Mutating an antibody Fv against a DUF427 domain-containing protein

The target was a DUF427 domain-containing protein from Actinomycetes: MTRAVWNGTVVAEVARTVAVEGNPYVPPDALRREYVATSRTRTWCFWKGVARYYTVRVGGASLPHGAGYHPRPSPPARRIPGHAAFGPGVVVEDHREPE

The starting Fv, with its heavy chain (HC) and light chain (LC) each numbered sequentially, was: VH: EVQLVQSGAEVKKPGSSVKVSCKASGGTFSKYPLSWVRQAPGQGLEWMGGIAVRYGTTNYAQKFQGRVTITADESTSTAYMELSSLRSEDTAVYYCAREDYLFLYLDIWGQGTLVTVSS VL: NFMLTQPHSVSESPGKTVTISCTRSSGSIDDTFVYWYQQRPGSAPTTVIYRNNVRPSGVPDRFSGSIDSSSNSASLTISGLKTEDEADYYCQSDDFSLNSIVFGGGTKLTVL

Folding the sequences together gives this model.
């Protein structure tokens, strides 16, 4: 399993990511929605299209823009509609569950 | 240890074209988007366009649309920017820069290529 | 489209703190990220801040970035100034109306 962990909490978990230029993207349904909130911040990527962001929230702590996604990716990135990649501070790792 | 090495300075006549090269060392060329940014003497930075090398996808700033062509050759790890119909206002240092794929900022810049357009 | 306005120059003594502003003329500074670049004389730019306030690896922690929504501006703050910090500094944001990136006019920092 691949896990995204912030502030000691698993905020996404999935069996497989989609790699775009080595950056792992998780499907939208892999996000644990109780730990993310939408942001109005956008960026423009000249080849992937417009990116939007989530704020990652765990308890009383928040990480603004901790995850990014392309709701309508440009054709070169058509494999990742709504998929999320995680920014600085979020650890993406393979994990085995304990018994 | 990763470097972007650009071709040498050029002096051009108005109406001609220039093609600046940007060679990546360190062996990860196709993984990174590349941008071209210019700087006229005593002026600020201006984004011209970029290429997603793996996909061959280009995008150009509207100001340069129709005059700029950005290409890449993966076999030689080299990107090219060609600017046509040169004017004296195109006198500038031309930089290539790559975007870090993990942190998404321009992490490596070439040393710059001075293009002087004079009659 | 919009402009990013920076002071033409700032100066300050070694060991002190300087702040360089970057004001967005229309739309909200919060709509997108602000990046900061340092350019020493005769050299290519390097990134010192990305995503408003994050430092690339190797950039000293005396460099910091911030956003002020009420003044529609971003700031680069350099504490503990060193003579090696003497450079031009540029802010940058995305312009969705032009499908392009926009740089500020640049600020010359003099360390006296």
């Amino acid at each position: 399993m691949t896990r995204a962990v912030w502030n000691g909490t698993v905020v996404a978990e999935v069996a497989r990511t989609v790699a775009v230029e080595g950056n792992p993207y998780v499907p939208p349904d892999a996000l644990r929605r109780e730990y993310v909130a939408t942001s109005r911040t956008r960026t423009w990527c000249f080849w992937k299209g417009v990116a939007r962001y989530y704020t990652v929230r765990v308890g009383g702590a928040s990480l603004p823009h901790g995850a990014g996604y392309h709701p309508r990716p440009s054709p070169p990135a058509r494999r990742i509609p709504g998929h999320a990649a995680f920014g600085p501070g979020v650890v993406v790792e393979d994990h085995r569950e304990p018994e | 240890e990763v470097q972007l090495v650009q071709s040498g300075a050029e002096v051009k006549k108005p109406g001609s074209s220039v093609k600046v090269s940007c060679k990546a060392s360190g062996g990860t060329f196709s993984k990174y988007p590349l941008s071209w940014v210019r700087q006229a003497p005593g002026q600020g930075l201006e984004w011209m366009g970029g290429i997603a090398v793996r996909y061959g996808t280009t995008n150009y700033a509207q100001k340069f649309q129709g005059r700029v062509t950005i290409t890449a050759d993966e076999s030689t790890s080299t990107a090219y920017m060609e600017l046509s119909s040169l004017r004296s206002e195109d006198t500038a240092v031309y930089y290539c820069a790559r975007e870090d794929y993990l942190f998404l900022y321009l992490d490596i810049w070439g040393q710059g290529t001075l293009v002087t357009v004079s009659s | 489209n919009f402009m990013l306005t920076q002071p033409h120059s700032v100066s300050e003594s070694p060991g002190k703190t300087v702040t360089i502003s970057c004001t967005r003329s229309s739309g909200s500074i919060d709509d997108t990220f602000v990046y900061w670049y340092q350019q020493r004389p005769g050299s290519a730019p390097t990134t010192v801040i990305y995503r408003n306030n994050v430092r690339p690896s190797g950039v000293p922690d005396r460099f910091s970035g911030s956003i002020d929504s009420s003044s529609n501006s971003a700031s680069l703050t350099i504490s503990g100034l060193k003579t090696e910090d003497e450079a031009d500094y540029y802010c940058q944001s995305d312009d969705f109306s032009l499908n392009s990136i926009v740089f500020g006019g640049g600020t010359k920092l003099t360390v006296l």

Every structure and binding outcome described here was predicted by computation, and nothing was measured.

1. HC P33E, in CDR-H1, was predicted to be very harmful, and the starting design remained the running best. The proline had rested against target E21, F46 and W47. Glutamate still reached both aromatic residues and hydrogen-bonded to target W47, but it brought a negative charge close to target E21. Repulsion between the two acids probably outweighed the new bond.

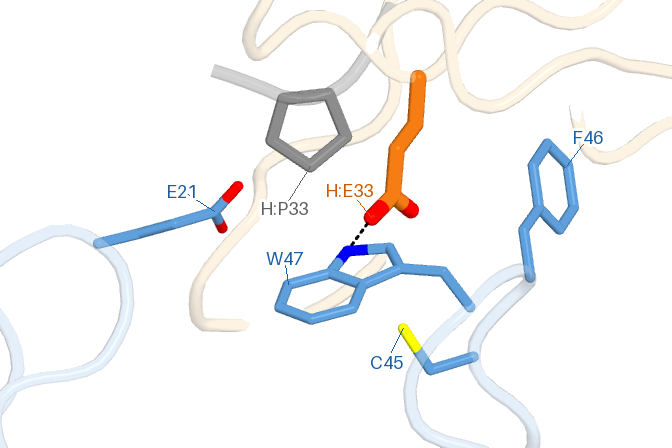
HC P33E beside target E21, C45, F46 and W47, with the old side chain in gray, the new one in orange and target residues in blue. Only one of the repeated predictions is pictured each time, with dashes for its possible hydrogen bonds; the description keeps to bonds found in a majority of the models.

2. HC G50F, in CDR-H2, gave a predicted loss and was discarded. Glycine had only grazed target F46, yet the much larger phenylalanine found no lasting contact. HC W47 also lost target W44 and F46, and HC A52 lost target W47, suggesting that the ring disturbed the fit around it.

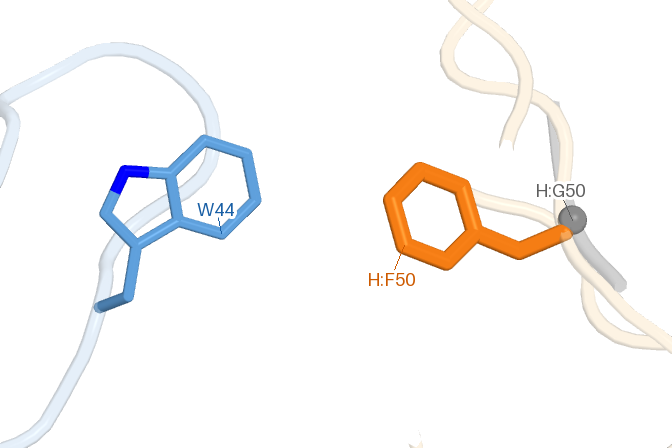
HC G50F near target W44, with the old binder superimposed on the new pose.

3. HC Y101R in CDR-H3 and LC S100F in CDR-L3 together produced a large predicted gain and became the running best. Tyrosine had lain against target E21 and G22, whereas arginine hydrogen-bonded to the E21 backbone and packed against target N23. Its positive charge may also have suited this acidic spot. LC F100, like the serine, only brushed target W44. Elsewhere, HC Y55 bonded to the target E21 backbone, the HC L102 backbone bonded to target Y53, and HC E99 met target F46. Neither mutation could be credited alone.

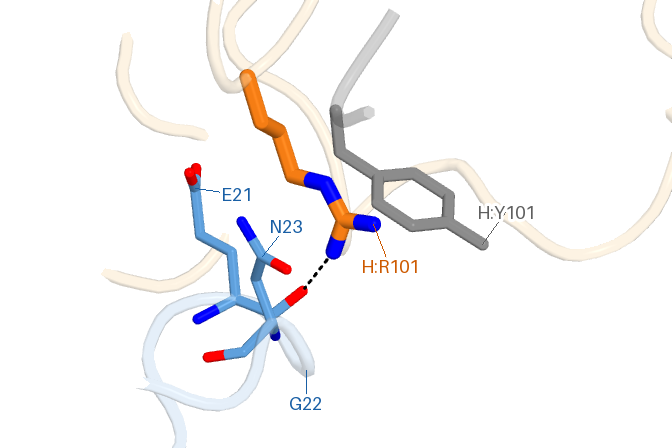
HC Y101R with target E21, G22 and N23, the old binder overlaid on the new pose.

4. HC L104P, in CDR-H3, was expected to help and was carried into the running best. Leucine had touched target T43, W44 and C45, while proline kept only T43. However, LC D94 now reached target T43, and LC F100 reached target F46. The compact, rigid proline may have shaped its loop so that CDR-L3 could settle against the target.

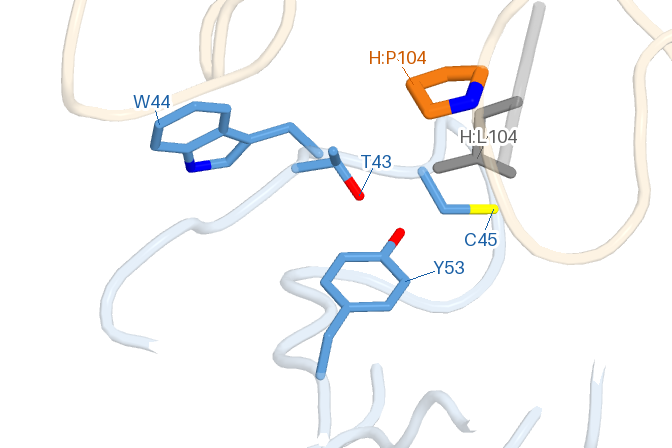
HC L104P with target T43, W44, C45 and Y53.

5. HC K31R, in CDR-H1, was predicted to be harmless but offered no gain, so it was not kept. Lysine and arginine both merely skimmed target E21, consistent with an exchange of one positive side chain for another at the rim of the interface.

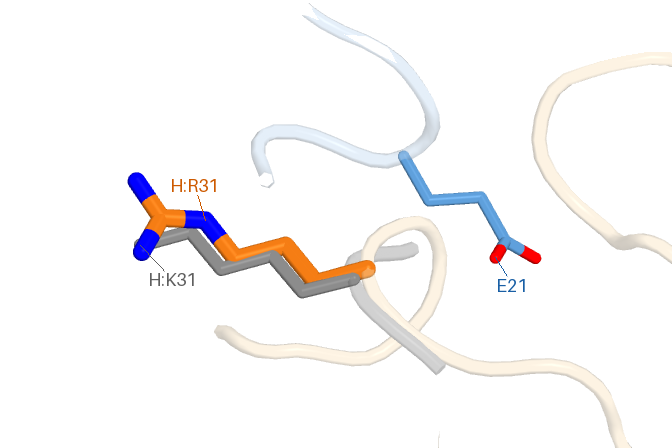
HC K31R near target E21.

6. Pairing HC R54G in CDR-H2 with LC F100W in CDR-L3 led to a predicted loss, and both were dropped. Glycine removed a positive side chain that had lightly touched target E21. Tryptophan, perhaps too bulky, kept none of the phenylalanine's packing against target W44, C45 and F46. HC N59 also lost its bond to the target F46 backbone. Either mutation could have been responsible.

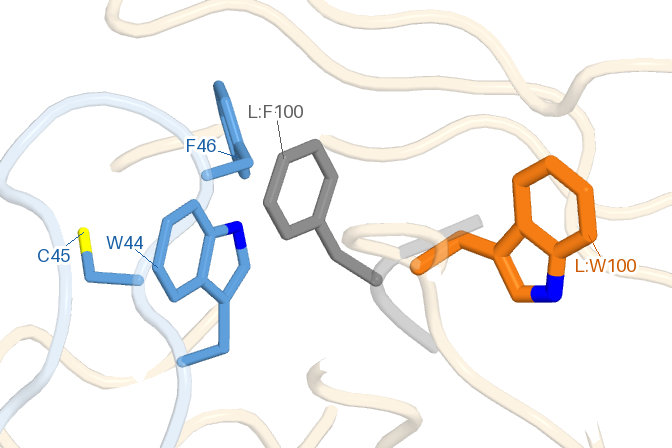
LC F100W with target W44, C45 and F46.

7. HC Y32M, in CDR-H1, was expected to hurt and was set aside. Tyrosine had made only glancing contact with target E21, and methionine had no stable partner, so the effect was probably indirect. Although HC K31 and R101 gained contacts around target E21 and G22, HC Y55 lost its bond to the E21 backbone, and LC F100 left target W44 and F46.

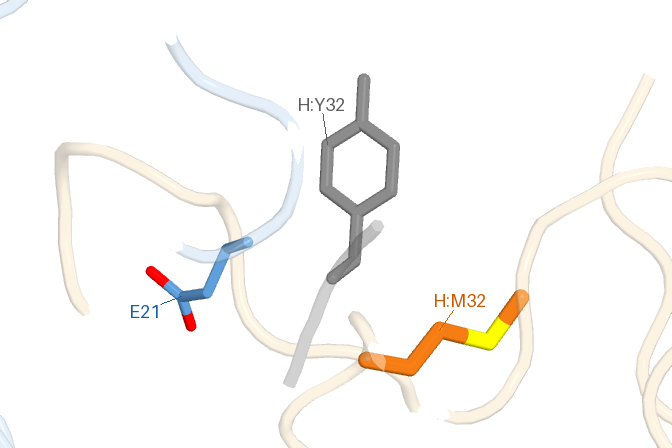
HC Y32M near target E21.

8. The CDR-L3 variant LC F100S with LC I101W was predicted to be harmful, leaving the running best unchanged. Restoring serine gave up packing against target W44, C45 and F46, and the adjacent tryptophan only grazed W44. Uncovering this hydrophobic patch was a plausible cause, though the two mutations were not separated.

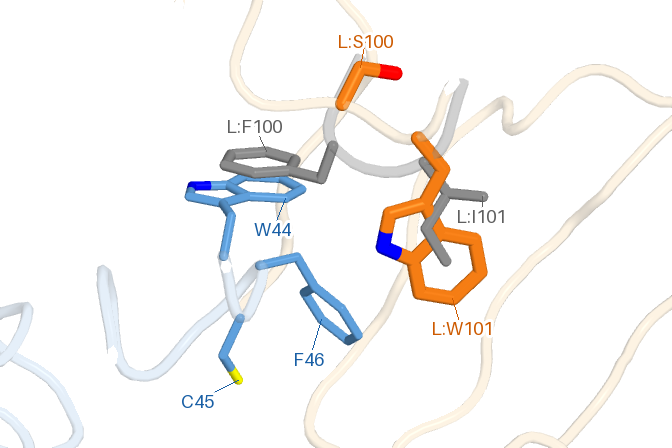
LC F100S and I101W with target W44, C45 and F46.

9. HC I51L, in CDR-H2, made no predicted difference and was not adopted. Both isomers scarcely reached target F46. HC Y55 picked up target V20 while HC W47 lost target F46, apparently an even trade.

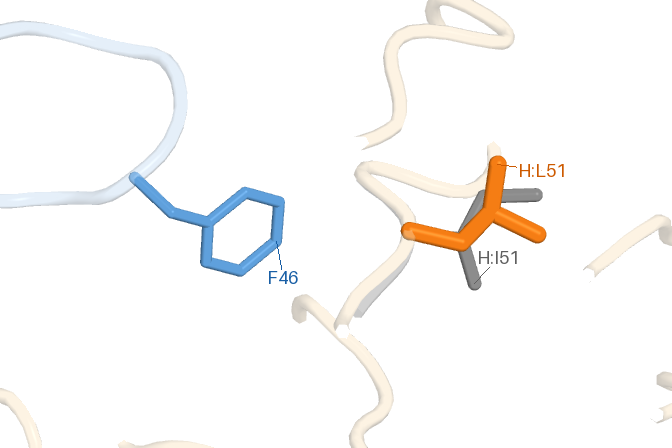
HC I51L near target F46.

10. HC K31N, in CDR-H1, brought neither a predicted gain nor a loss, and lysine stayed. Asparagine sat more closely against target E21 but carried no charge. Together with variant 5, this suggested that the position tolerated different polar side chains.

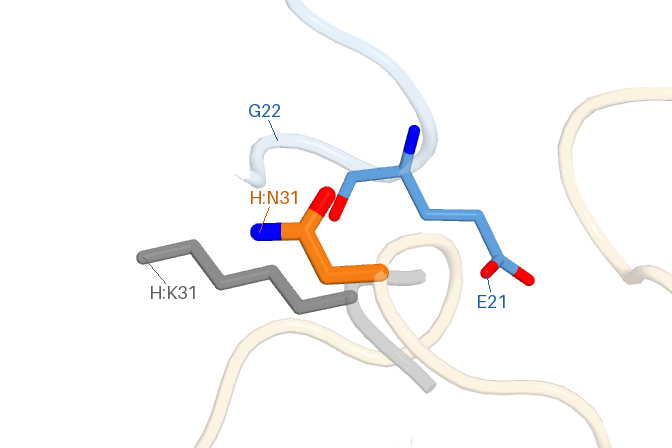
HC K31N with target E21 and G22.

11. LC R51T, in CDR-L2, was predicted to be harmless, without displacing the running best. Arginine had hydrogen-bonded to the backbone of target P64, and the shorter threonine made no persistent contact. The bond was either worth little or offset by new packing of HC L102 against target Y53.

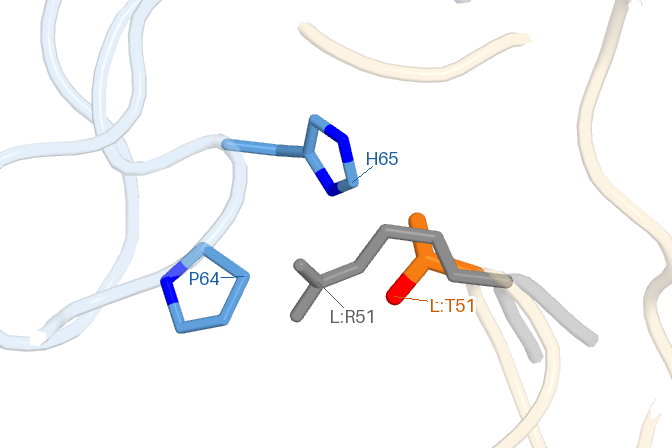
LC R51T with target P64 and H65.

12. HC F103Y in CDR-H3, combined with LC I101Y in CDR-L3, was expected neither to help nor to hurt and was not kept. HC Y103 stayed against target Y53 and exchanged packing on target H65 for a bond to its backbone. Unlike isoleucine, LC Y101 engaged target W44 and F46, through both packing and bonds to their backbone. LC F100 lost those same residues, so one ring seemed simply to replace another.

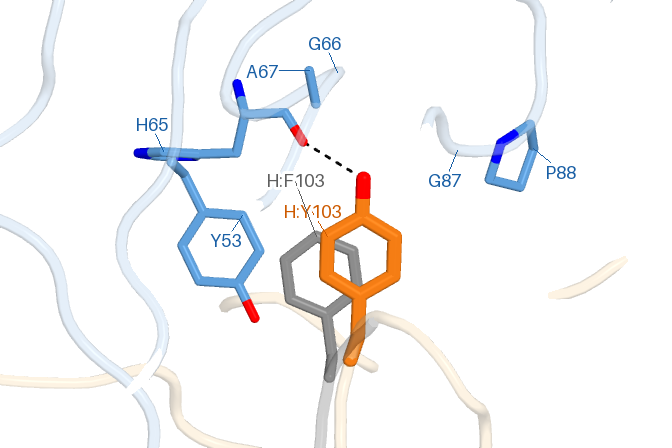
HC F103Y with target Y53, H65, G66, A67, G87 and P88.

13. LC F33L in CDR-L1 and LC F96L in CDR-L3 were jointly predicted to be harmless, but without a gain both phenylalanines remained. LC L33 held target T41 and T43 while losing target Y53 and H65. LC L96 kept target W44 and added target R42 and T43. The shifts in hydrophobic packing may have balanced out.

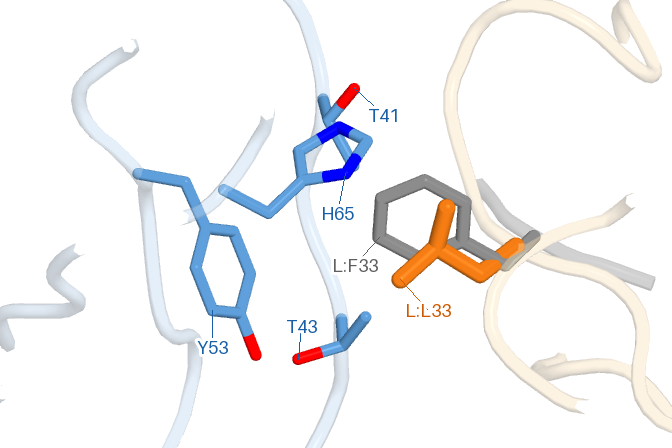
LC F33L with target T41, T43, Y53 and H65.

14. LC D94V, in CDR-L3, caused a large predicted loss and was rejected. Aspartate had packed against target T43 and W44 and hydrogen-bonded to the W44 backbone. Valine, whose side chain cannot form that bond, hardly touched either residue. HC P33 and Y55 also lost interactions with target E21, suggesting that the aspartate helped to position the wider interface.

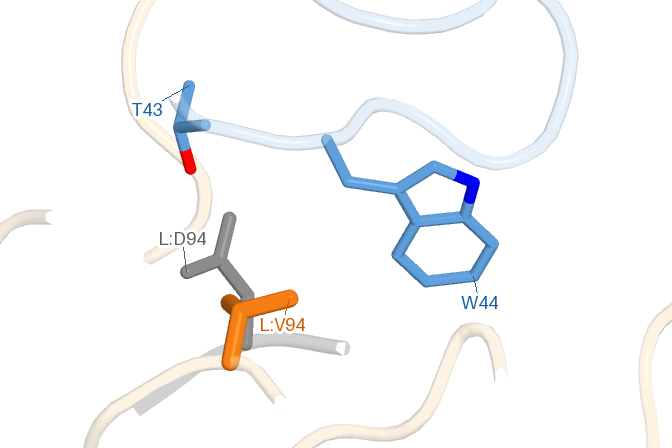
LC D94V with target T43 and W44.

15. HC K31R in CDR-H1 with LC D94I in CDR-L3 was expected to hurt badly, and neither was retained. This time arginine packed against target E21, but isoleucine lost target T43 and the bond to the target W44 backbone. Because HC K31R alone had been neutral and LC D94V similarly damaging, the loss of aspartate was the likely cause.

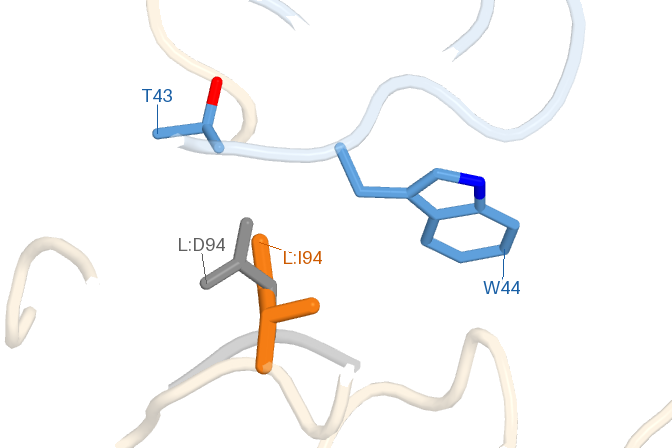
LC D94I with target T43 and W44.

16. HC A52D, in CDR-H2, was predicted to be very harmful, so alanine stayed. Aspartate preserved the contact with target W47 but placed a negative charge near target E21. HC Y55 and N59 lost their bonds to the backbone of target E21 and F46, respectively. As in variant 1, charge repulsion was the probable explanation.

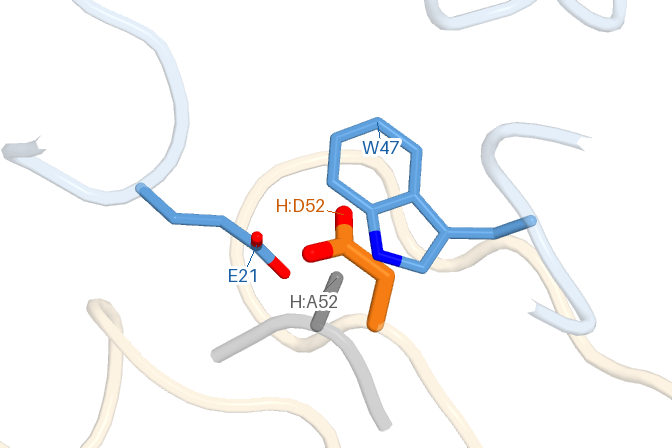
HC A52D with target E21 and W47.

17. HC S30N, in CDR-H1, left the prediction essentially unchanged and was not taken up. Both small polar residues had only marginal contact with target E21, and the surrounding interactions stayed as they were.

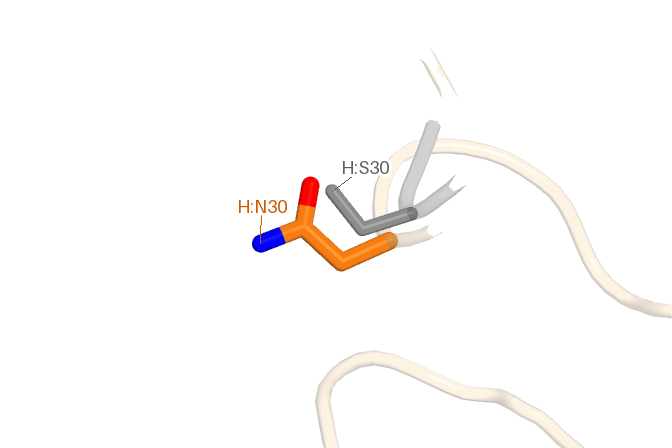
HC S30N, with no target residue close enough to be drawn.

18. LC N99R and LC I101Y, both in CDR-L3, were together predicted to be neutral, and the running best stood. Neither original residue had held a stable contact. Arginine now lay against target W44, while tyrosine packed against target W44 and F46 and bonded to the F46 backbone. As in variant 12, LC F100 gave up both residues, suggesting that the neighboring rings competed for one surface.

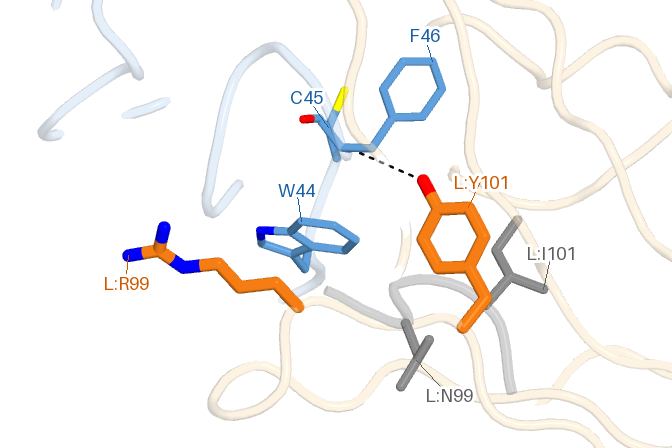
LC I101Y and N99R with target W44, C45 and F46.

The best design overall was variant 4, which carried HC Y101R, HC L104P and LC S100F and showed a large predicted gain over the start, with a confidently modelled interface. Its sequence was: VH: EVQLVQSGAEVKKPGSSVKVSCKASGGTFSKYPLSWVRQAPGQGLEWMGGIAVRYGTTNYAQKFQGRVTITADESTSTAYMELSSLRSEDTAVYYCAREDRLFPYLDIWGQGTLVTVSS VL: NFMLTQPHSVSESPGKTVTISCTRSSGSIDDTFVYWYQQRPGSAPTTVIYRNNVRPSGVPDRFSGSIDSSSNSASLTISGLKTEDEADYYCQSDDFSLNFIVFGGGTKLTVL

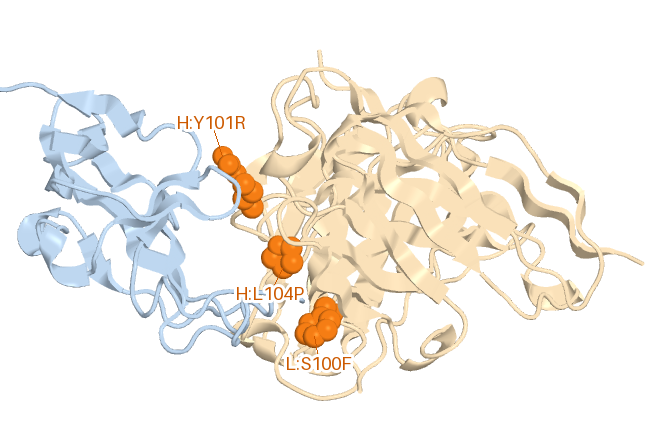
The final complex, with the target in pale blue, the binder in pale orange and the side chains that differ from the start as orange spheres.

The predictions favored a binder that held the target loop from T41 to W47 through hydrophobic packing and hydrogen bonds to its backbone. The clearest preference was for aspartate at LC 94, bonded to target W44, over nonpolar valine or isoleucine. HC N59 and LC D31 and T32 supplied further bonds to the loop's backbone. Proline was favored at HC 104, alongside an aromatic ring against target W44 and F46. LC F100 provided that ring, and adding a second beside it brought no gain.

Around target E21, the predictions favored small uncharged residues at HC 33 and 52, with the hydrogen-bond donors HC Y55 and R101 reaching the backbone, although the arginine's benefit was seen only together with LC S100F. HC 30, 31 and 51 and LC 51 tolerated the replacements tried. The changes to avoid were phenylalanine at HC 50, methionine in place of HC Y32 and, above all, an acid at HC 33 or 52 or a branched hydrophobic residue at LC 94.